The target is malonate decarboxylase holo-[acyl-carrier-protein] synthase from an unclassified Cupriavidus, although the sequence used may cover only one domain.

Target sequence: MQELHGPWRHRRVWLKPDVEARELAVGGDERAAAAIIERARQGLPFVGRSAGVHDRPGWPTLGLALARTAGERIRLSCGVPRHVLARVEPPLTLSEALPTLPAEAGHFAAALVTQAAEIDMTLWVYGSAFWQHAGGGNYWRDTSDLDLLARPASAAQASEWLDYLEKIEATAPLRMDGEIELPSGGGVSWRELAGKSRKLLVKTVRGHALLPRAEILESWEASC

Starting minibinder, 93 residues: MSDDEEIEVVLRRLRNGKYLLAIEKGDKQAIIVFSPDGKPVEILRFDGIDDSDVDEIIKKFIKMSDEELDELLKSDDKFDVGNNDYDEDDLFF

Modelled complex:
């Protein structure tokens, strides 16, 4: 049974093509509303994101990166009522993203897929790799990061993956960013998790929270 | 208990030159991204912390020299120091 609702963070989200600007919560930003409407009309996806402090409780909060922006990339946010959602899909896998990456990035990403599979782990993407695959513009730049999402089943698997990432980073042809999904469903930066910070920024559909590292590590260990 | 009376401050420098500030007081938190000139650019969480406390702490940090700020980010265990670990995609999505 397909669910049109549910957890949407990092998921690919399509809006009904006839969605109207008055149905969007964009804080009065008419240019943002126009871009969001056009994306919906094209039948192209958005990505679910964490709710901000001004987002309406219970409404999916979506993000859209604009293509071909000089300088810093422009990111748009909107809240939408659930009834304008047409389709919600899991995040794009790194495997699925490979054909739309440039050759060097694609070869490196394929090696990541192979390594994750050796420890029975799937990788997903967001950021430029996702937007490039999803369409609607040219998103990948020579300076783009590879934004990975991993969902380790245990603290041991998480540690194994983090050790691998740290090992290869010095020779990687591009910067690897991204999140490790916690048992709670929240995400934490792999770099923060691999580091020594006492507090970690955890991101969920409801927003952000800063939580003690010890508490986060205990969440994998709490099989009881 | 006096847990609500203690304030912890976390400051992290972002790769794009902005800062992430988190303020904890008991079970309450504020998490703000601000630019080097002290302008808030994103409010990620704002739960039970006074606006004036946030403003005062930001103003304190922007008046520090780069050297003073680097020392603070290295030396005080009340300041949970992260290197430039985040970019805006990591915070936005």
């Amino acid at each position: 049974m397909q669910e049109l609702h549910g957890p949407w963070r990092h998921r690919r989200v399509w809006l009904k093509p006839d969605v109207e600007a008055r149905e969007l919560a964009v804080g009065g930003d008419e240019r943002a509303a126009a871009a969001i409407i056009e994306r919906a009309r094209q039948g192209l996806p958005f990505v679910g994101r964490s709710a901000g402090v001004h987002d309406r409780p219970g409404w999916p909060t979506l993000g859209l990166a604009l293509a071909r922006t000089a300088g810093e990339r422009i990111r748009l946010s909107c809240g939408v009522p659930r009834h304008v959602l047409a389709r919600v899909e899991p995040p794009l896998t790194l495997s699925e993203a490979l054909p739309t990456l440039p050759a060097e990035a694609g070869h490196f990403a394929a090696a990541l897929v192979t390594q994750a599979a050796e420890i029975d782990m799937t990788l997903w993407v967001y950021g430029s790799a996702f937007w490039q695959h999803a369409g609607g513009g040219n998103y990948w730049r020579d300076t783009s990061d590879l934004d990975l999402l991993a969902r380790p089943a245990s603290a041991a698997q998480a540690s194994e993956w983090l050790d691998y990432l740290e090992k290869i980073e010095a020779t990687a042809p591009l910067r690897m960013d991204g999140e490790i999904e916690l048992p709670s469903g929240g995400g934490v930066s792999w770099r923060e998790l691999a580091g020594k910070s006492r507090k970690l920024l955890v991101k969920t559909v409801r927003g952000h929270a800063l939580l003690p590292r010890a508490e986060i590590l205990e969440s994998w260990e709490a099989s009881c | 208990m006096s847990d609500d009376e203690e304030i912890e401050v976390v400051l992290r420098r972002l790769r794009n030159g902005k800062y992430l500030l988190a303020i904890e007081k008991g079970d309450k938190q504020a998490i703000i991204v601000f630019s080097p000139d002290g302008k808030p650019v994103e409010i990620l969480r704002f739960d039970g912390i006074d606006d004036s406390d946030v403003d005062e702490i930001i103003k304190k940090f922007i008046k520090m020299s780069d050297e003073e700020l680097d020392e603070l980010l290295k030396s005080d265990d009340k300041f949970d120091v992260g290197n430039n670990d985040y970019d805006e995609d990591d915070l936005f999505f």

The site is built mostly from strands and loops, mixing basic residues such as Arg75, Arg175 and Lys199 with acidic Asp147 and Asp177 and nonpolar Leu201 and Leu210. The binder meets it with four strands and a C-terminal segment containing helix 3. Every structure here, and every gain, loss or tie, is a computational estimate rather than a measurement.

Mutations always refer to the binder. Each design is compared with the parent, the best design up to that point.

## Design 1: R15Y/D80A/F92E

With R15Y/D80A/F92E in place, the binder is predicted to bind worse. Loop residue 15 loses its salt bridges to target Asp145 and Asp177, while position 80 has little contact either way. In helix 3, Phe92 packs against target Arg49, Arg75, Leu76 and Ser77; glutamate instead pairs with Arg9 and hydrogen-bonds to Ser50, and the binder shifts. Lost packing may contribute, but the mutations cannot be separated.

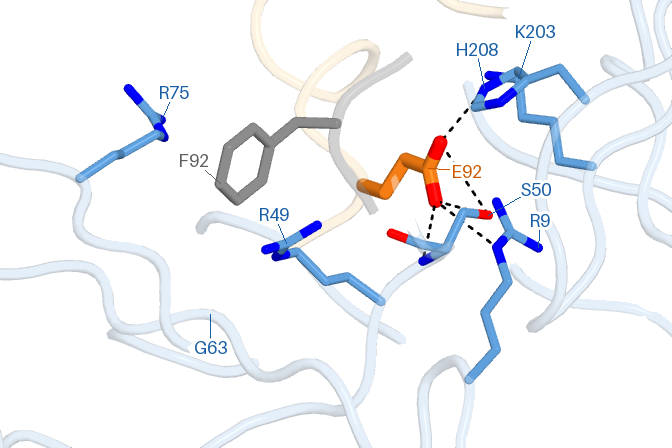
F92E near target Arg9, Arg49, Ser50 and Arg75, with the old side chain gray, the new one orange and target residues blue. Here and below, any dashes link polar atoms that lie close in one sampled model; the text counts only contacts that most of the models share.

## Design 2: D90E

The computed effect of D90E is neutral for binding. The longer side chain in helix 3 adds a hydrogen bond to the backbone of target Gly178, but still puts negative charge near Asp147 and Asp177. The starting design remains the parent.

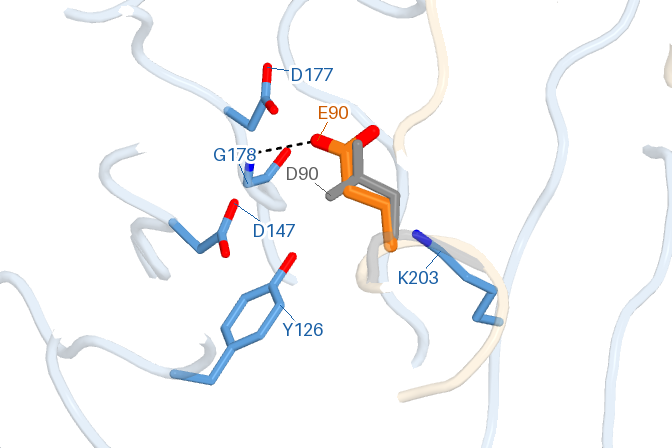
D90E with target Asp147, Asp177, Gly178 and Lys203.

## Design 3: D89E/D90Y/F92W

The predicted outcome of D89E/D90Y/F92W is an improvement. Glu89 keeps the salt bridge to target Arg75 and adds packing. Tyr90 removes a charge from acidic surroundings, packs against target Glu179, Ser189 and Lys203, and hydrogen-bonds to the Ser189 backbone. Trp92 lies against target Arg49, Gly63 and Arg75 and hydrogen-bonds to Ser77.

The binder also shifts, bringing its Asp80 into a salt bridge with target Arg198. This design alone cannot apportion the credit, and all three mutations pass into the new parent.

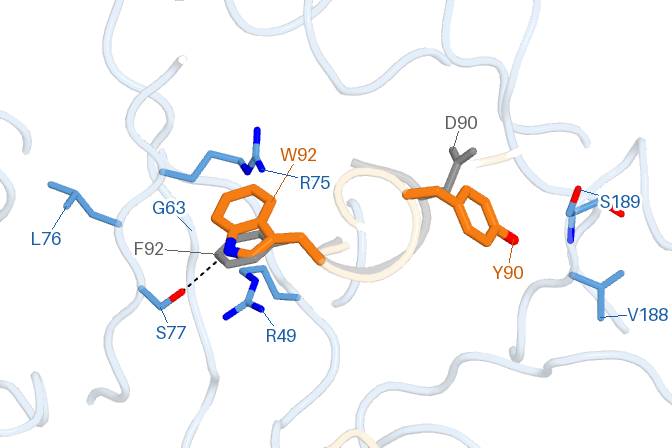
F92W and D90Y with target Arg49, Gly63, Arg75, Ser77 and Ser189.

## Design 4: E89D

The reversion E89D probably makes no real difference to predicted affinity. Aspartate loses the packing against target Arg75 but keeps the salt bridge, so side-chain length seems unimportant here. This suggests that the preceding gain comes from positions 90 and 92. The parent keeps Glu89.

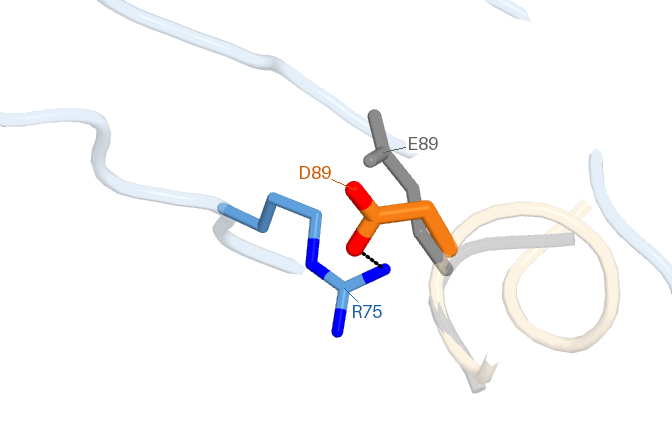
E89D beside target Arg75.

## Design 5: I31G

The I31G variant is modelled to bind less strongly than the parent. Ile31, on strand 3, packs against target Leu201, His208 and Ala209, whereas glycine makes no lasting contact. Removing the side chain plausibly leaves this largely nonpolar patch uncovered, and glycine also tends to destabilize strands.

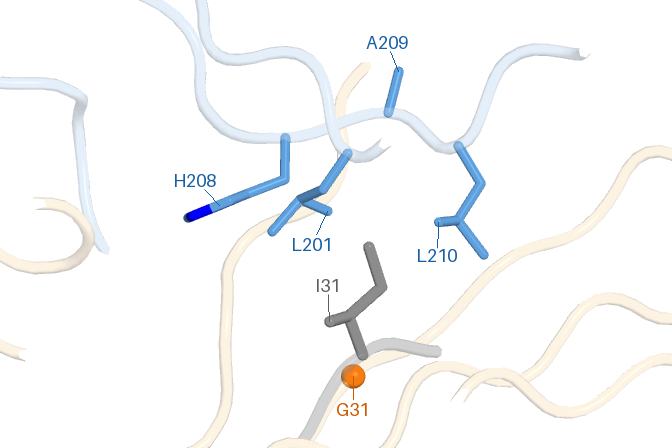
I31G with target Leu201, His208, Ala209 and Leu210.

## Design 6: I31T

I31T is predicted to be strongly detrimental to binding. Threonine is branched like isoleucine but smaller and polar, and it only grazes target Leu201. Binder Gln29 also stops packing on target Leu210. Both substitutions point to a need for nonpolar bulk, though the contacts do not clearly explain why threonine costs more than glycine.

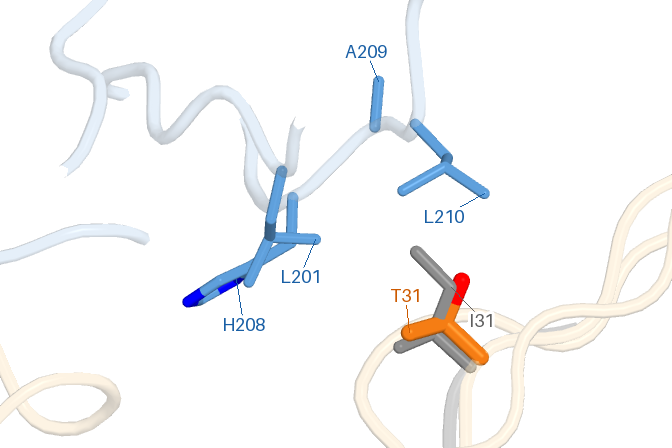
I31T with target Leu201, His208, Ala209 and Leu210.

## Design 7: L44F/F46E/F93V

With L44F/F46E/F93V in place, predicted binding is far worse. On strand 4, Phe44 loses leucine's packing against target His208, and Glu46 gives up a marginal contact with Val53. At the C-terminus, Val93 still touches target Val47 and Tyr126 and adds His10 and Arg49, but no longer reaches Gly127. Poorer fit at either 44 or 93 could contribute.

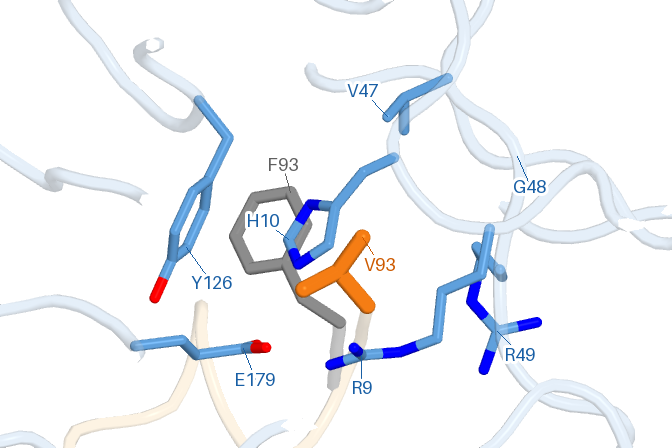
F93V with target Arg9, His10, Val47, Arg49 and Tyr126.

## Design 8: Q29V/Y90F/F93S

The computed effect of Q29V/Y90F/F93S is unfavorable. On strand 3, Val29 loses glutamine's packing and hydrogen bond with target Leu210. Phe90 retains the ring's packing and adds target Leu201, but has no hydroxyl to offer the Ser189 backbone. Ser93 keeps backbone hydrogen bonds yet loses target Val47 and Gly127. Each mutation gives something up, so none can be singled out.

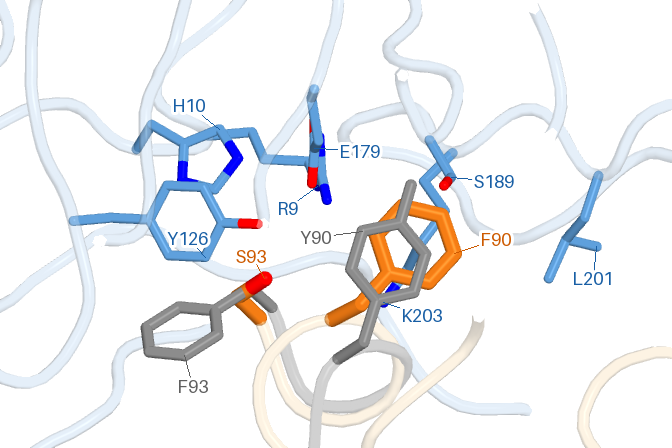
F93S and Y90F with target Arg9, Tyr126, Glu179, Ser189 and Lys203.

## Design 9: D80L

The predicted outcome of D80L is a loss. In the parent, loop residue Asp80 forms a salt bridge with target Arg198; leucine merely brushes Arg198 and Lys199. An acid plausibly suits this basic stretch better than a nonpolar side chain.

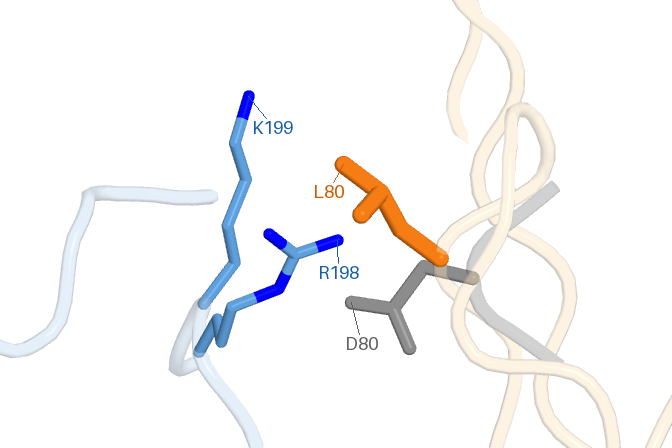
D80L beside target Arg198 and Lys199.

## Design 10: Q29M/Y90N/L91Y

Q29M/Y90N/L91Y probably brings a large drop in predicted affinity. Met29 loses the hydrogen bond to target Leu210. Asn90 hydrogen-bonds to target Tyr126 but surrenders the ring's packing on Glu179, Ser189 and Lys203. Tyr91, like leucine, contributes only a backbone hydrogen bond to target His208. Binder Trp92 also loses its bond to target Ser77. Losing the ring at 90 is a plausible cause, though it is not tested alone.

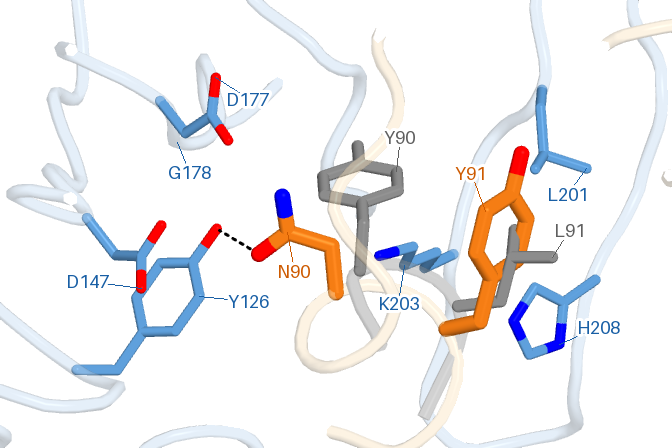
Y90N and L91Y with target Tyr126, Leu201, Lys203 and His208.

## Design 11: R45H/F46Y/D77L

The R45H/F46Y/D77L variant is expected to bind less strongly than the parent. His45 gains a hydrogen bond to the backbone of target His208, which arginine only skims in this parent, and Tyr46 makes no stable contact. In the loop, Leu77 loses a backbone hydrogen bond to target Arg198, and the binder's Asp80 salt bridge goes too. Loosening that loop may outweigh the new bond.

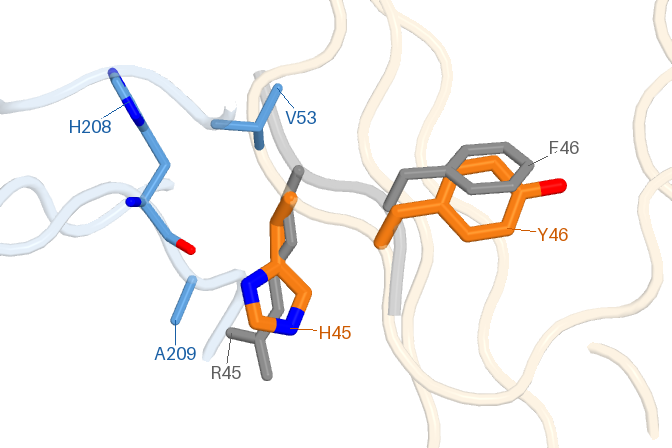
R45H and F46Y with target Val53, His208 and Ala209.

## Design 12: D85L

D85L is predicted to be beneficial for binding. Loop residue Asp85 forms salt bridges with target Arg175 and Arg191. Leucine gives these up, keeps the backbone hydrogen bond to Arg175, and packs against both Arg191 and Glu192. Charged residues have nonpolar stems, and covering them may be worth more than exposed ion pairs that compete with water.

Binder Arg12 and Arg45 also regain polar contacts. The Asp80 bridge to target Arg198 disappears, so it is evidently not indispensable. Leu85 is carried into the new parent.

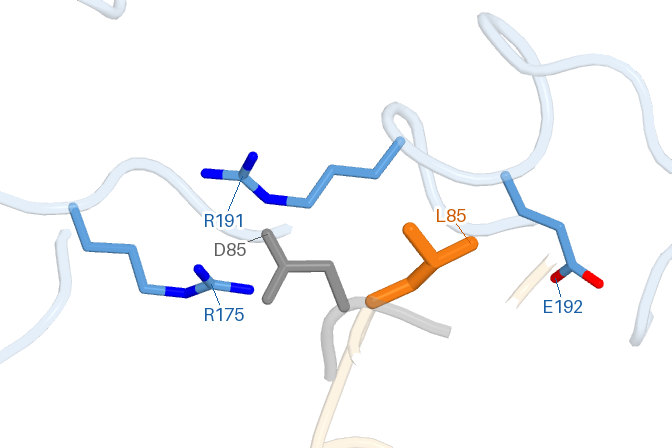
D85L with target Arg175, Arg191 and Glu192.

## Design 13: S35A/K78N/L91F

With S35A/K78N/L91F in place, the binder is modelled to bind worse. Loop positions 35 and 78 make no persistent target contact before or after. Phe91 gains packing on target Leu201 but loses the backbone hydrogen bond to His208. The larger ring may displace helix 3, although effects within the binder from the other mutations remain possible.

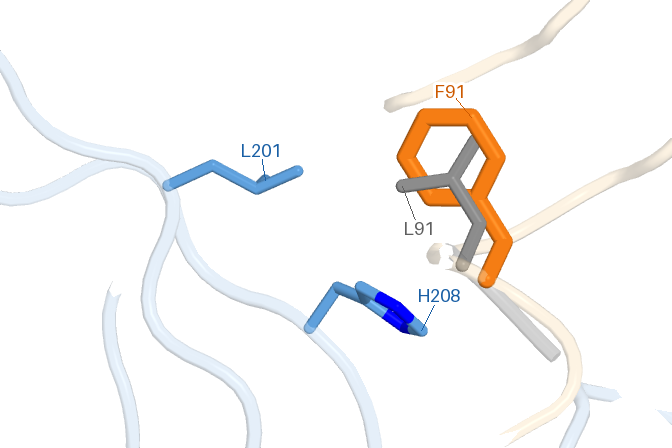
L91F with target Leu201 and His208.

## Design 14: W92F

The computed effect of the reversion W92F is unfavorable. Phenylalanine still packs against target Arg49, Gly63 and Arg75 and adds Leu76 and Ser77, but it cannot hydrogen-bond to Ser77 as the indole NH can. Binder Phe93 also rearranges, losing a backbone hydrogen bond to target Ser50. This single mutation shows a preference for tryptophan, probably because it combines a broad ring with a hydrogen-bond donor.

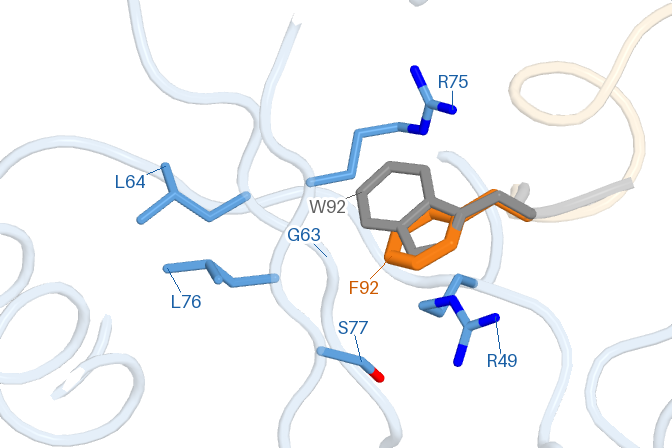
W92F with target Arg49, Gly63, Arg75, Leu76 and Ser77.

## Design 15: R45Y

The predicted outcome of R45Y is a loss. In the current parent, Arg45 on strand 4 hydrogen-bonds to the backbone of target His208 and packs on Ala209. Tyrosine does neither, making only glancing contact with Val53 and His208. A rigid ring probably cannot follow the path of arginine's flexible chain.

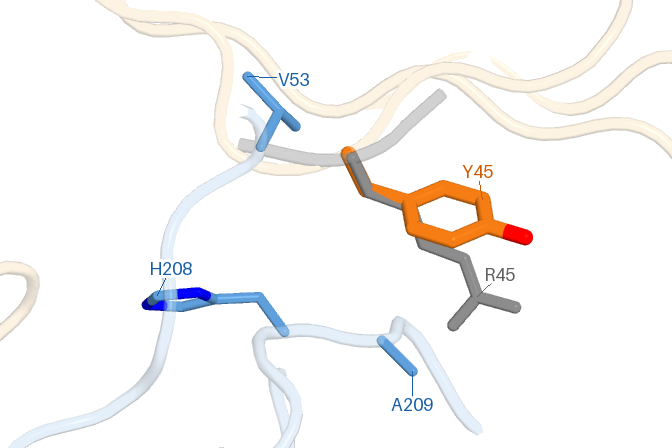
R45Y with target Val53, His208 and Ala209.

## Design 16: R45E

R45E probably lowers predicted affinity. Glutamate is flexible, but shorter and unable to donate a hydrogen bond to a backbone carbonyl, and it loses the same two contacts as tyrosine. Together, these designs suggest that position 45 benefits from both reach and a well-placed donor.

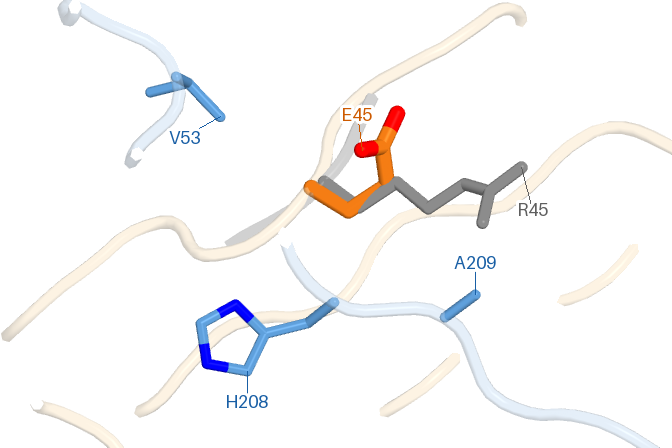
R45E with target Val53, His208 and Ala209.

## Design 17: L20I

The L20I variant is computed to bind less strongly than the parent. Both isomers, on strand 2, only graze target Leu201, and binder Ile31 and Trp92 even gain packing. The contacts do not explain this result.

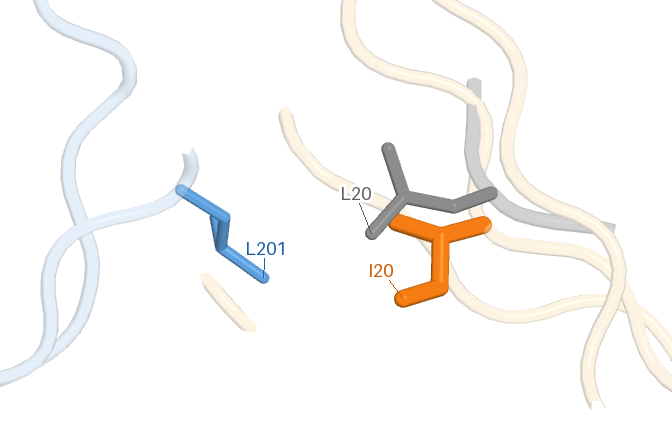
L20I beside target Leu201.

## Design 18: E24R/I31M/I43T

E24R/I31M/I43T is predicted to be detrimental to binding. On strand 2, Arg24 replaces a salt bridge to target Lys199 with like-charge proximity. Met31 extends packing from target Ala209 alone to Leu201, His208 and Leu210 as well, while position 43 stays marginal. Charge reversal is the most obvious suspect, so this design says little against methionine itself.

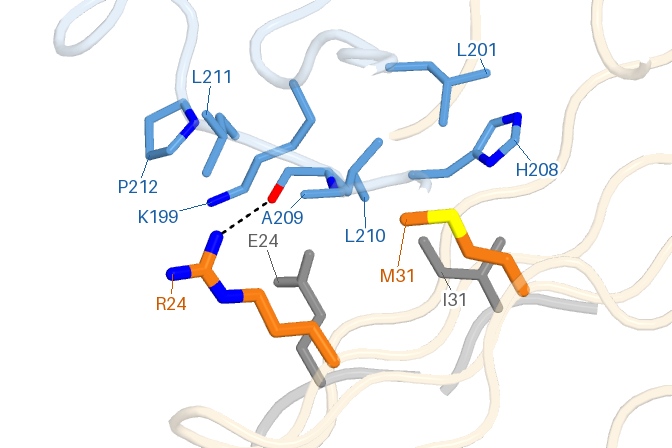
I31M and E24R with target Lys199, Leu201, His208, Ala209 and Leu210.

## What the target favors

The best design overall is design 12, which carries D85L/D89E/D90Y/F92W. It is predicted to bind far better than the starting design, with a confidently modelled interface.

Final sequence: MSDDEEIEVVLRRLRNGKYLLAIEKGDKQAIIVFSPDGKPVEILRFDGIDDSDVDEIIKKFIKMSDEELDELLKSDDKFDVGNNLYDEEYLWF

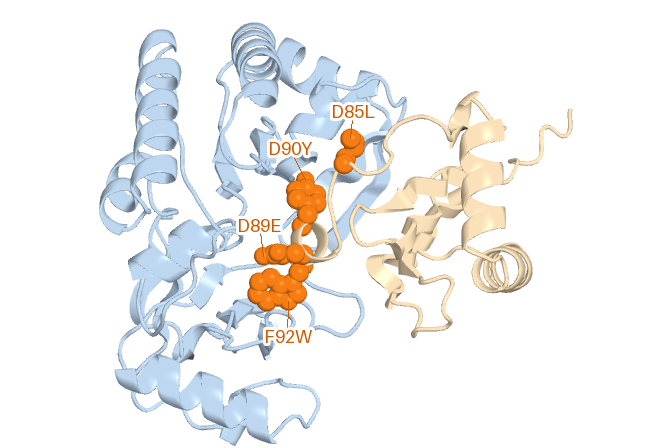
The final complex, with the target pale blue, the binder pale orange and side chains that differ from the start shown as orange spheres.

The predictions favor large, well-packed side chains along the binder's C-terminal segment. Tryptophan at 92 fits against target Arg49 and Arg75 while bonding to Ser77, and leucine at 85 covers Arg191 and Glu192. Single mutations support both choices. Tyr90 against target Ser189 and Lys203, Leu91 beside His208, and Phe93 against Val47 and Tyr126 also look worth keeping, although that evidence comes from combined mutations. Either acid serves at 89, near target Arg75.

On the strands, the predictions favor nonpolar bulk at 31, facing the patch around target Ala209, and arginine at 45, reaching the His208 backbone. Less directly, they support Gln29 against target Leu210 and an acid at 24 beside Lys199.

They disfavor glycine or threonine at 31, tyrosine or glutamate at 45, isoleucine at 20, leucine at 80 and, tentatively, positive charge facing Lys199. Although the site is rich in charge, its modelled preference is often for a side chain that packs against the charged residues, ideally adding a hydrogen bond as well.